# Mutating a helical minibinder against a Methylobacterium ANTAR protein

The starting design was a 76-residue minibinder that laid two helices along its target, an ANTAR domain-containing protein from Methylobacterium. All structures and outcomes here were predicted by computer, and none was tested experimentally.

Target sequence: MARTHDDLLDEVDRGIAMGEANSTALTAAIIGLTGAGCDATEFETALRDTRNALATLRRQRWAIPARATKP

Starting binder: SKLQQLLDGTKVLLAIAEKNLKIAERSYGDLLKKRAESGEFDPALENAIKVVKDLIDTLKEPMAQLREIIEALAQA

A model of the two together, with the target as the first chain:
Amino acid sequence: MARTHDDLLDEVDRGIAMGEANSTALTAAIIGLTGAGCDATEFETALRDTRNALATLRRQRWAIPARATKP
Amino acid sequence: SKLQQLLDGTKVLLAIAEKNLKIAERSYGDLLKKRAESGEFDPALENAIKVVKDLIDTLKEPMAQLREIIEALAQA
């Protein structure tokens, strides 16, 4: 059914939003660690990996219609 | 299949979040130890502890949901 398919896509969209929140939190952690004189290298790698995974998932998601428009 | 691509992408995102949580938890422990060994207030250290704790909380929130999304996609 179109509603079940749309529900799965909505859940994937929620997963993407959560990944975006992870990216934002990683950026804040890098800034905080750097400001404290702490090594942030692993977090910089983590941010890059998170952004790459998000970009891939967004491309895959965008290739699928967001939602059936028929009520 | 398009659903298989979403499944694979979501699995990658979850795997990265799990790895990042381990990194963040180790860093948090190191920062708490540094604070406990310090005899003076350090605002930059307190801020680092806060933002790493916020990261841990942010990473933990989606993991259960990402696992549920993976299960739903695998069943479709």

The binder's first helix ran from the target's Ile64 past Leu54 and Thr50 to Phe43, with a salt bridge from binder Arg26 to target Glu42. Its second helix returned along the target's Leu33, Ala25, Met18 and Val12. The contact was largely hydrophobic. Each variant was built on the running best, initially this design, and all mutations are in the binder.

1. L6Y/L31I/Q65L. Leu6 rested against the target's Val12, Gln60, Arg61 and Ile64, Leu31 against its Leu33, and Gln65 against its Met18. Here's my read on the prediction: probably a loss in affinity. Positions 31 and 65 kept their partners, but Tyr6 held only Val12. The ring may have fitted poorly where leucine had sat.

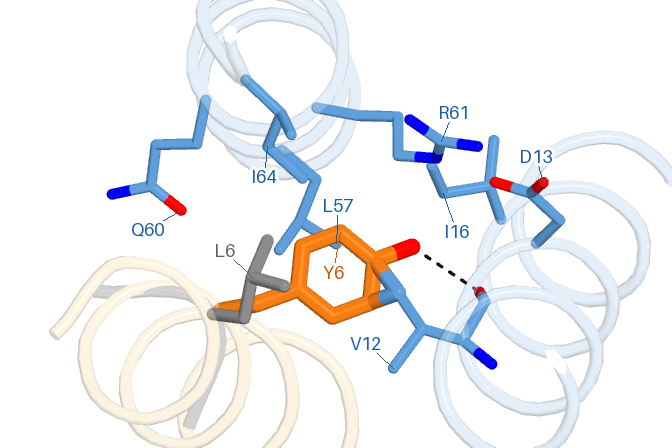
L6Y among target residues including Val12, Gln60, Arg61 and Ile64, with the old side chain gray, the new one orange and the target's residues blue. Throughout, dashed lines are the polar contacts of just the one model drawn; the text counts only contacts that most of the models share.

2. L6F/A24G/L59F. Leu6 lay between the target's Val12 and Ile64, Ala24 grazed its Phe43, and Leu59 met its Asn22. Bottom line on this trio: poorer predicted binding. Phe6 kept leucine's partners and Phe59 added the target's Ala25 and Leu26, but binder Asn20 lost its hydrogen bond to target Thr50. The rings may have shifted the fit, or glycine may have loosened the helix.

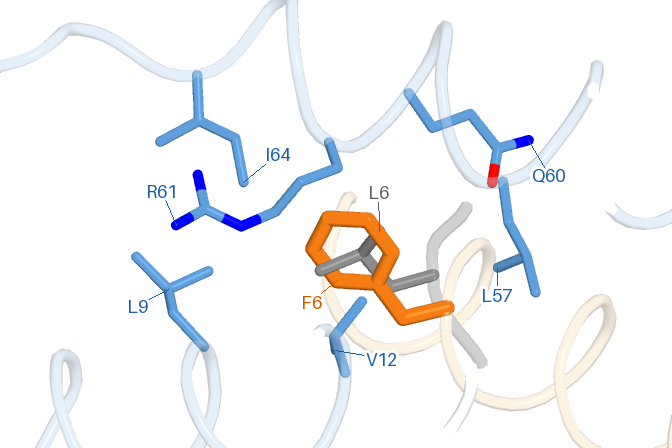
L6F beside the target's Val12, Gln60, Arg61 and Ile64.

3. V12A/A72S. Val12 only brushed the target's Ala53, as Ala72 did its Leu8 and Glu11. Computed affinity following these mutations turned out about the same, so the running best stayed. Ala12 fell out of contact, while Ser72 hydrogen-bonded to the target's Arg3 and Glu11. Such bonds may earn little where water can supply them too.

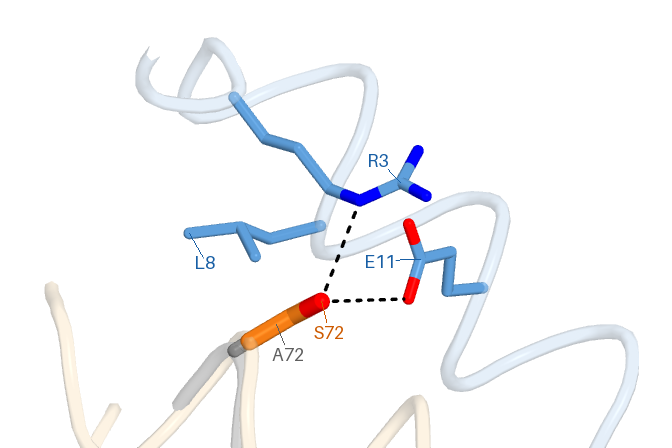
A72S with the target's Arg3, Leu8 and Glu11.

4. I16V/N20H/V51A. Ile16 lay on the target's Asp49 and Thr50, Asn20 touched its Ala46 and hydrogen-bonded to its Thr50, and Val51 covered its Ala28 and Ala29. Seemingly, this variant's predicted affinity was lower than that of the running best. Val16 kept its partners, His20 lacked the hydrogen bond, and Ala51 made only light contact. A shorter side chain at 16 beside a bulkier one at 20 may have suited this stretch poorly.

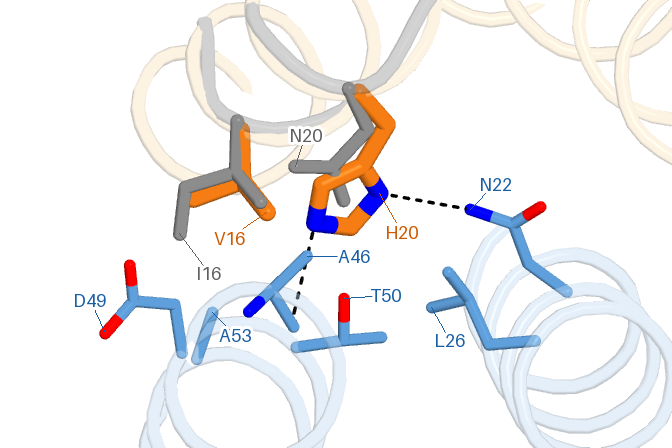
N20H and I16V facing the target's Ala46, Asp49 and Thr50.

5. L13N/I69L/L73V. Leu13 touched the target's Leu54, Ile69 sat on its Glu11 and Val12, and Leu73 skimmed its Leu8 and Val12. My read on the modelled result: probably weaker binding. Asn13 met the target's Ala53 instead, Leu69 shifted to its Asp10 and Glu11, and Val73 to its Asp7. Giving up hydrophobic pairings is a plausible cause.

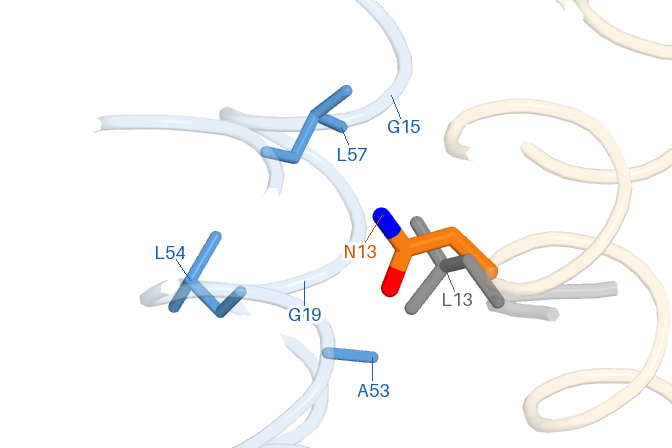
L13N near the target's Ala53, Leu54 and Leu57.

6. L3I/N20S/V51A. Leu3 had no lasting target contact, Asn20 engaged the target's Ala46 and Thr50, and Val51 lay over its Ala28 and Ala29. Bottom line: improved predicted binding, and a new running best. The replacements made only light contacts: Ile3 with the target's His5 and Leu8, Ser20 with its Leu26 and Ala46, and Ala51 with its Ala28, Ala29 and Gly32. Smaller side chains may have let the helices settle, as binder Leu13 gained target Ala53 and binder Ile16 gained target Ala46. V51A was also in variant 4, so it did not guarantee a gain.

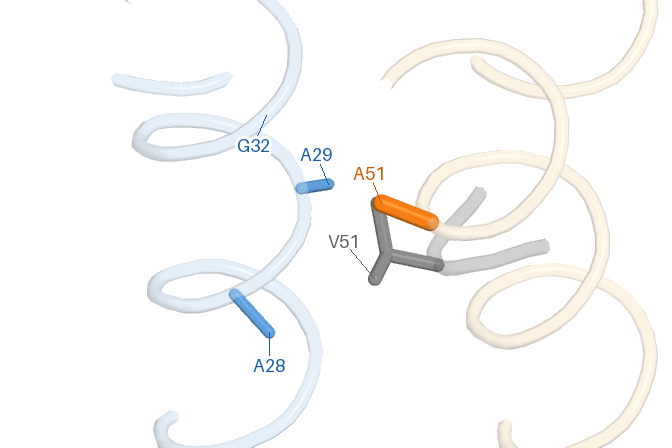
V51A opposite the target's Ala28, Ala29 and Gly32.

7. K2Y/A24H. Lys2 leaned on the target's Ile64, and Ala24 now sat against its Phe43. Predicted affinity following this pair turned out lower. Tyr2 added a hydrogen bond to the target's His5, and His24 stayed on Phe43, but binder Ile23 lost that ring. Histidine may have crowded its neighbor.

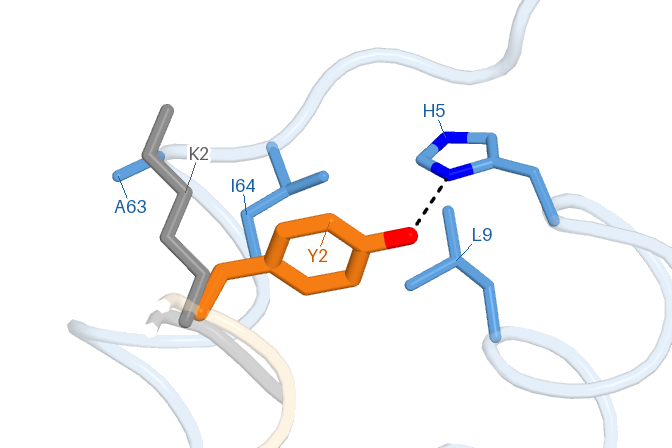
K2Y with the target's His5, Ala63 and Ile64.

8. I3L/I23M/A72E. Ile3 lightly touched the target's His5 and Leu8, Ile23 rested on its Glu42 and Phe43, and Ala72 grazed its Arg3, Leu8 and Glu11. Compared with the running best, this variant seemingly had lower computed affinity. Leu3 sat more firmly and Met23 kept its partners, but Glu72 left the interface and binder Ala24 lost Phe43. Repulsion between Glu72 and the target's Glu11 may have contributed.

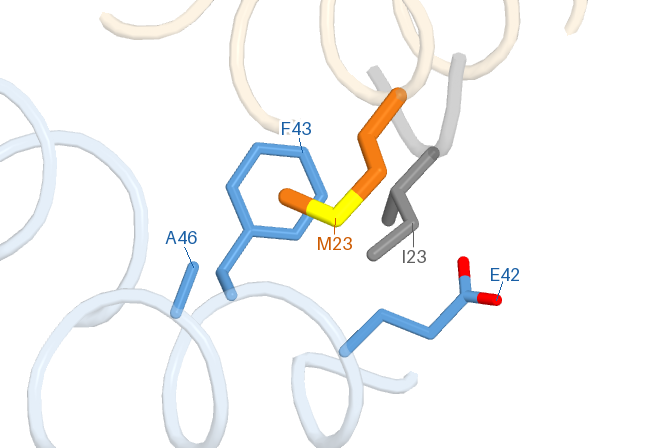
I23M beside the target's Glu42, Phe43 and Ala46.

9. L6Q/A17E/L59A. Leu6 still touched the target's Val12, Gln60, Arg61 and Ile64, while Ala17 brushed its Asn22 and Leu59 lay against it. Here's my read: probably no real difference in predicted affinity, so nothing was kept. Gln6 retained Val12 and Arg61 and hydrogen-bonded to the backbone of target Leu57. Glu17 took up Asn22 as Ala59 let go. Neither leucine looked indispensable, though the changes could have offset one another.

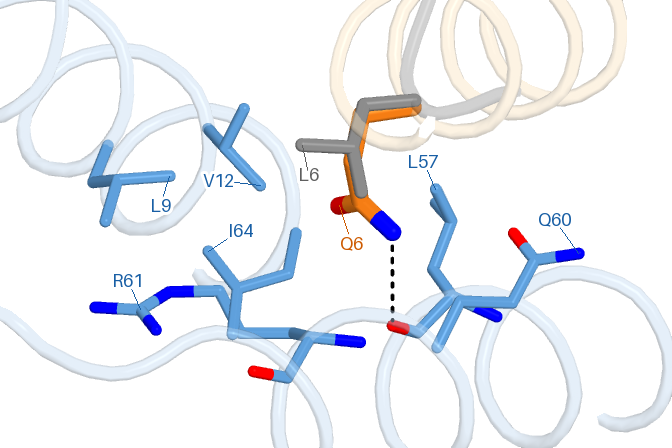
L6Q near the target's Val12, Leu57 and Arg61.

10. R26Y/L45M. Arg26 formed the salt bridge to the target's Glu42, and Leu45 just reached its Ala36. Bottom line on these two: predicted binding essentially unaffected, and the running best stood. Tyr26 made no lasting contact, and Met45 skimmed the target's Ala36 and Cys38. The salt bridge apparently contributed little.

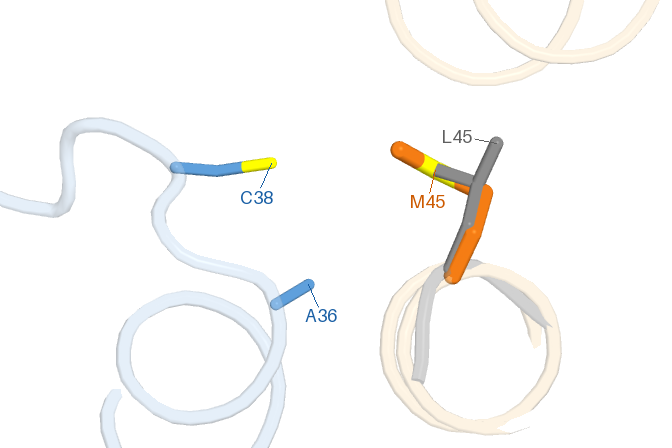
L45M next to the target's Ala36 and Cys38.

11. S27T/L73Y. Ser27 touched the target's Phe43, and Leu73 now lay on its Leu8 and Val12. Modelled affinity following these mutations turned out lower. Thr27 added the target's Leu33, and Tyr73 traded Val12 for target Arg3. Binder Leu55 lost the target's Leu26 and Ala29, so the added bulk may have unseated the second helix.

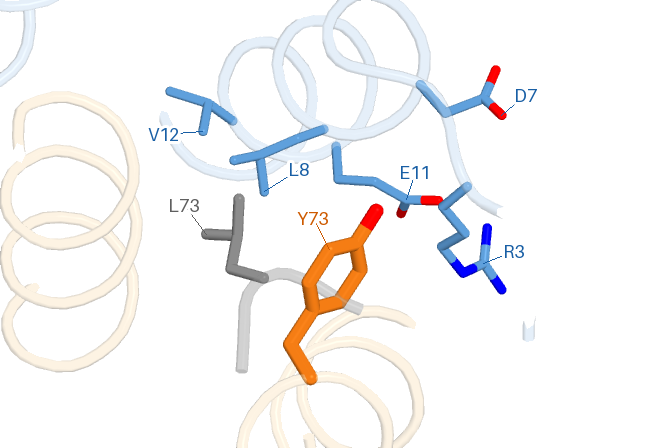
L73Y among the target's Arg3, Leu8, Glu11 and Val12.

12. I16Y/S20G/E71G. Ile16 contacted the target's Ala46 and Asp49, Ser20 brushed its Leu26 and Ala46, and Glu71 had no steady partner. Seemingly, the variant's predicted affinity fell below that of the running best. Tyr16 met the target's Asp49 and Ala53, and neither glycine held a contact. Glycine tends to destabilize helices, which could have mattered as much as the ring.

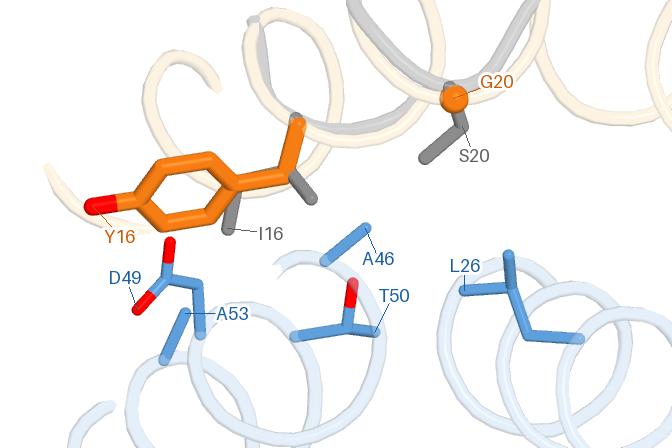
I16Y and S20G opposite the target's Ala46, Asp49 and Ala53.

13. L6A/P62S. Leu6 spanned the target's Val12, Gln60, Arg61 and Ile64, and Pro62 sat on its Met18 and Asn22. My read on this prediction: probably a gain in affinity, and the variant became the running best. Ala6 touched only Val12, but binder Ile3 settled against the target's Leu8 and Ile64, perhaps using the freed room. Ser62 kept Met18 and hydrogen-bonded to Asn22, and removing a mid-helix proline may also have relieved strain. Neither mutation was tried alone.

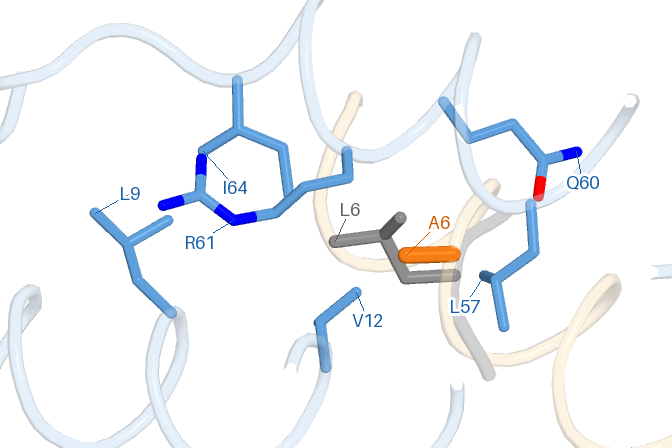
L6A with the target's Val12, Gln60, Arg61 and Ile64.

14. I3L/S20N/Q65N. Ile3 bridged the target's Leu8 and Ile64, Ser20 grazed its Ala46, and Gln65 lay on its Met18. Bottom line: predicted binding about the same, so none was carried forward. Leu3 kept only Leu8, Asn65 stayed on Met18, and Asn20 restored the hydrogen bond to target Thr50. Losses elsewhere, including binder Leu13's contact with target Leu54, may have cancelled any benefit.

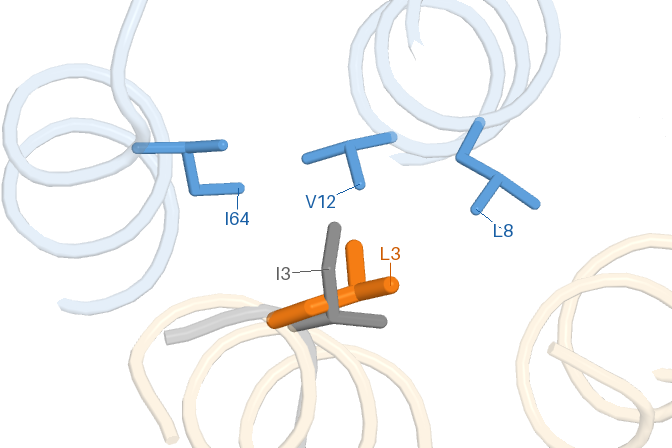
I3L near the target's Leu8, Val12 and Ile64.

15. A44V/V52L/I69V. Ala44 touched the target's Ala36, Val52 its Leu33, and Ile69 its Glu11 and Arg14. Computed affinity following this set turned out much the same, leaving the running best in place. Val44 added the target's Gly35, Leu52 added its Phe43, and Val69 kept its partners. Binder Leu31 and Ala48 both lost Leu33, which suggests an even trade.

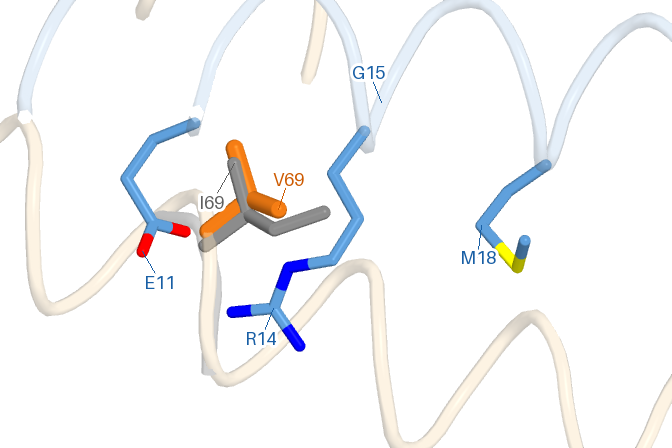
I69V beside the target's Glu11 and Arg14.

16. S20D/A64P. Ser20 lightly touched the target's Ala46, and Ala64 made no lasting contact. Seemingly, this variant matched the running best in predicted affinity, and it was not kept. Asp20 lay against the target's Leu26, and Pro64 stayed off the interface. The contacts don't explain why a charge beside leucine and a proline in a helix were tolerated.

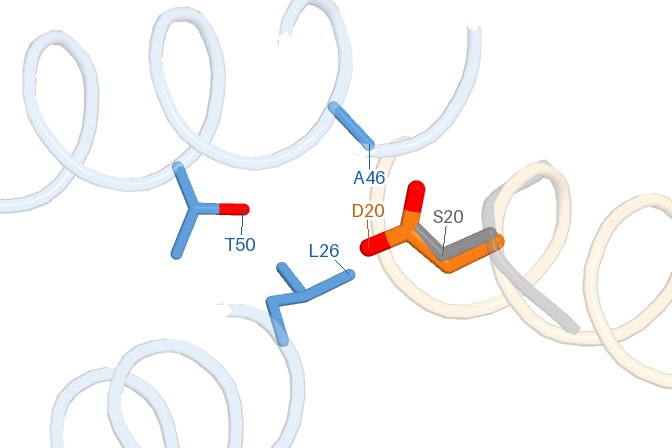
S20D with the target's Leu26, Ala46 and Thr50.

17. L45Y/T58E. Leu45 skimmed the target's Ala36, and Thr58 rested on its Ala21 and Ala25. Here's my read on the modelling: probably no real difference, so the running best remained. Tyr45 reached the target's Cys38, and Glu58 kept both alanines. These positions may be open enough to accept longer side chains.

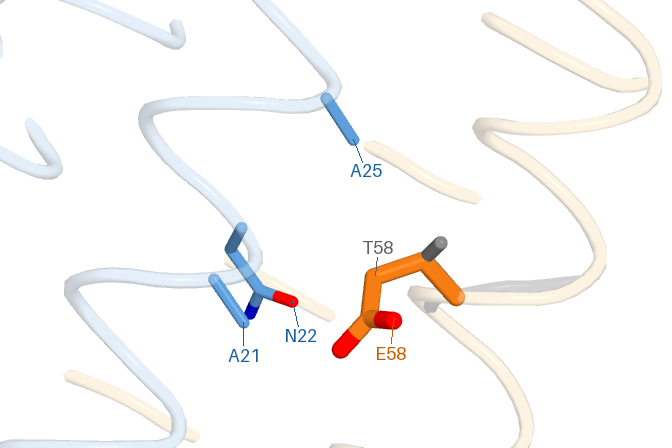
T58E facing the target's Ala21, Asn22 and Ala25.

18. A24M/I69L. Ala24 sat against the target's Phe43, and Ile69 against its Glu11 and Arg14. Bottom line on the pair: poorer predicted binding. Leu69 kept its partners and Met24 added the target's Leu26, but binder Leu13, Ile16 and Ile23 lost the target's Leu54, Thr50 and Phe43, respectively. As with histidine, bulk at 24 may have displaced the first helix.

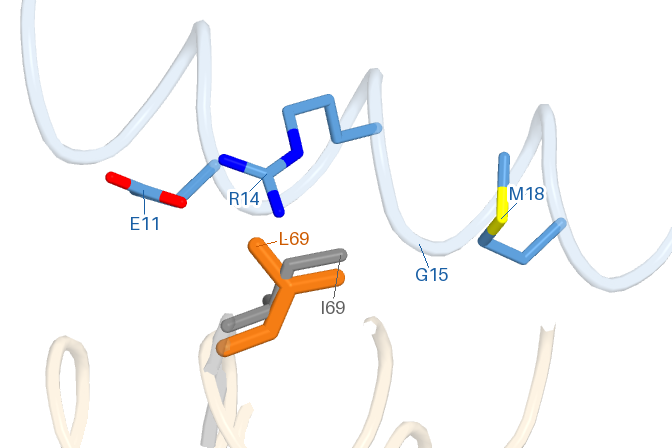
I69L near the target's Glu11, Arg14 and Met18.

The overall best was variant 13, carrying L3I/L6A/N20S/V51A/P62S. Its predicted binding was far better than the starting design's, and its interface was modelled with confidence.

Final binder: SKIQQALDGTKVLLAIAEKSLKIAERSYGDLLKKRAESGEFDPALENAIKAVKDLIDTLKESMAQLREIIEALAQA

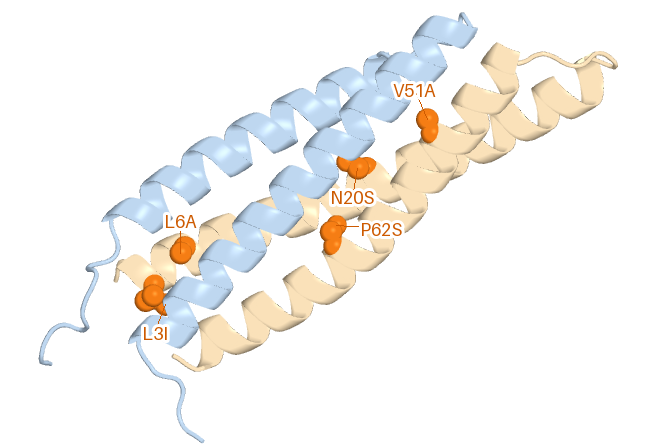
The whole final complex, with the target pale blue, the binder pale orange and the side chains that differ from the start as orange spheres.

What did this target want? Mutations always came in groups, so any single-position lesson is an inference. The predictions favored a long hydrophobic seam. On the binder's first helix, Ile3 met the target's Leu8 and Ile64, Leu13 its Leu54, Ile16 its Asp49 and Thr50, and Ile23 its Phe43. On the second, Val52 met the target's Leu33, Leu55 its Leu26 and Phe43, and Leu73 its Leu8 and Val12. Position 69 did best with a beta-branched side chain, isoleucine or valine.

Between these, the predictions favored small binder residues: alanine at 6, 24 and 51, and serine at 62, where it could hydrogen-bond to the target's Asn22. Position 20 accepted serine, asparagine or aspartate. Binder positions 26, 45 and 58 looked tolerant, and extra hydrogen bonds did not reliably help.

The changes to avoid, judging by the variants predicted to bind worse, were aromatic rings at binder positions 6, 16 and 73, a polar residue at 13, bulk at 24, leucine at 69 and glycine within the helices.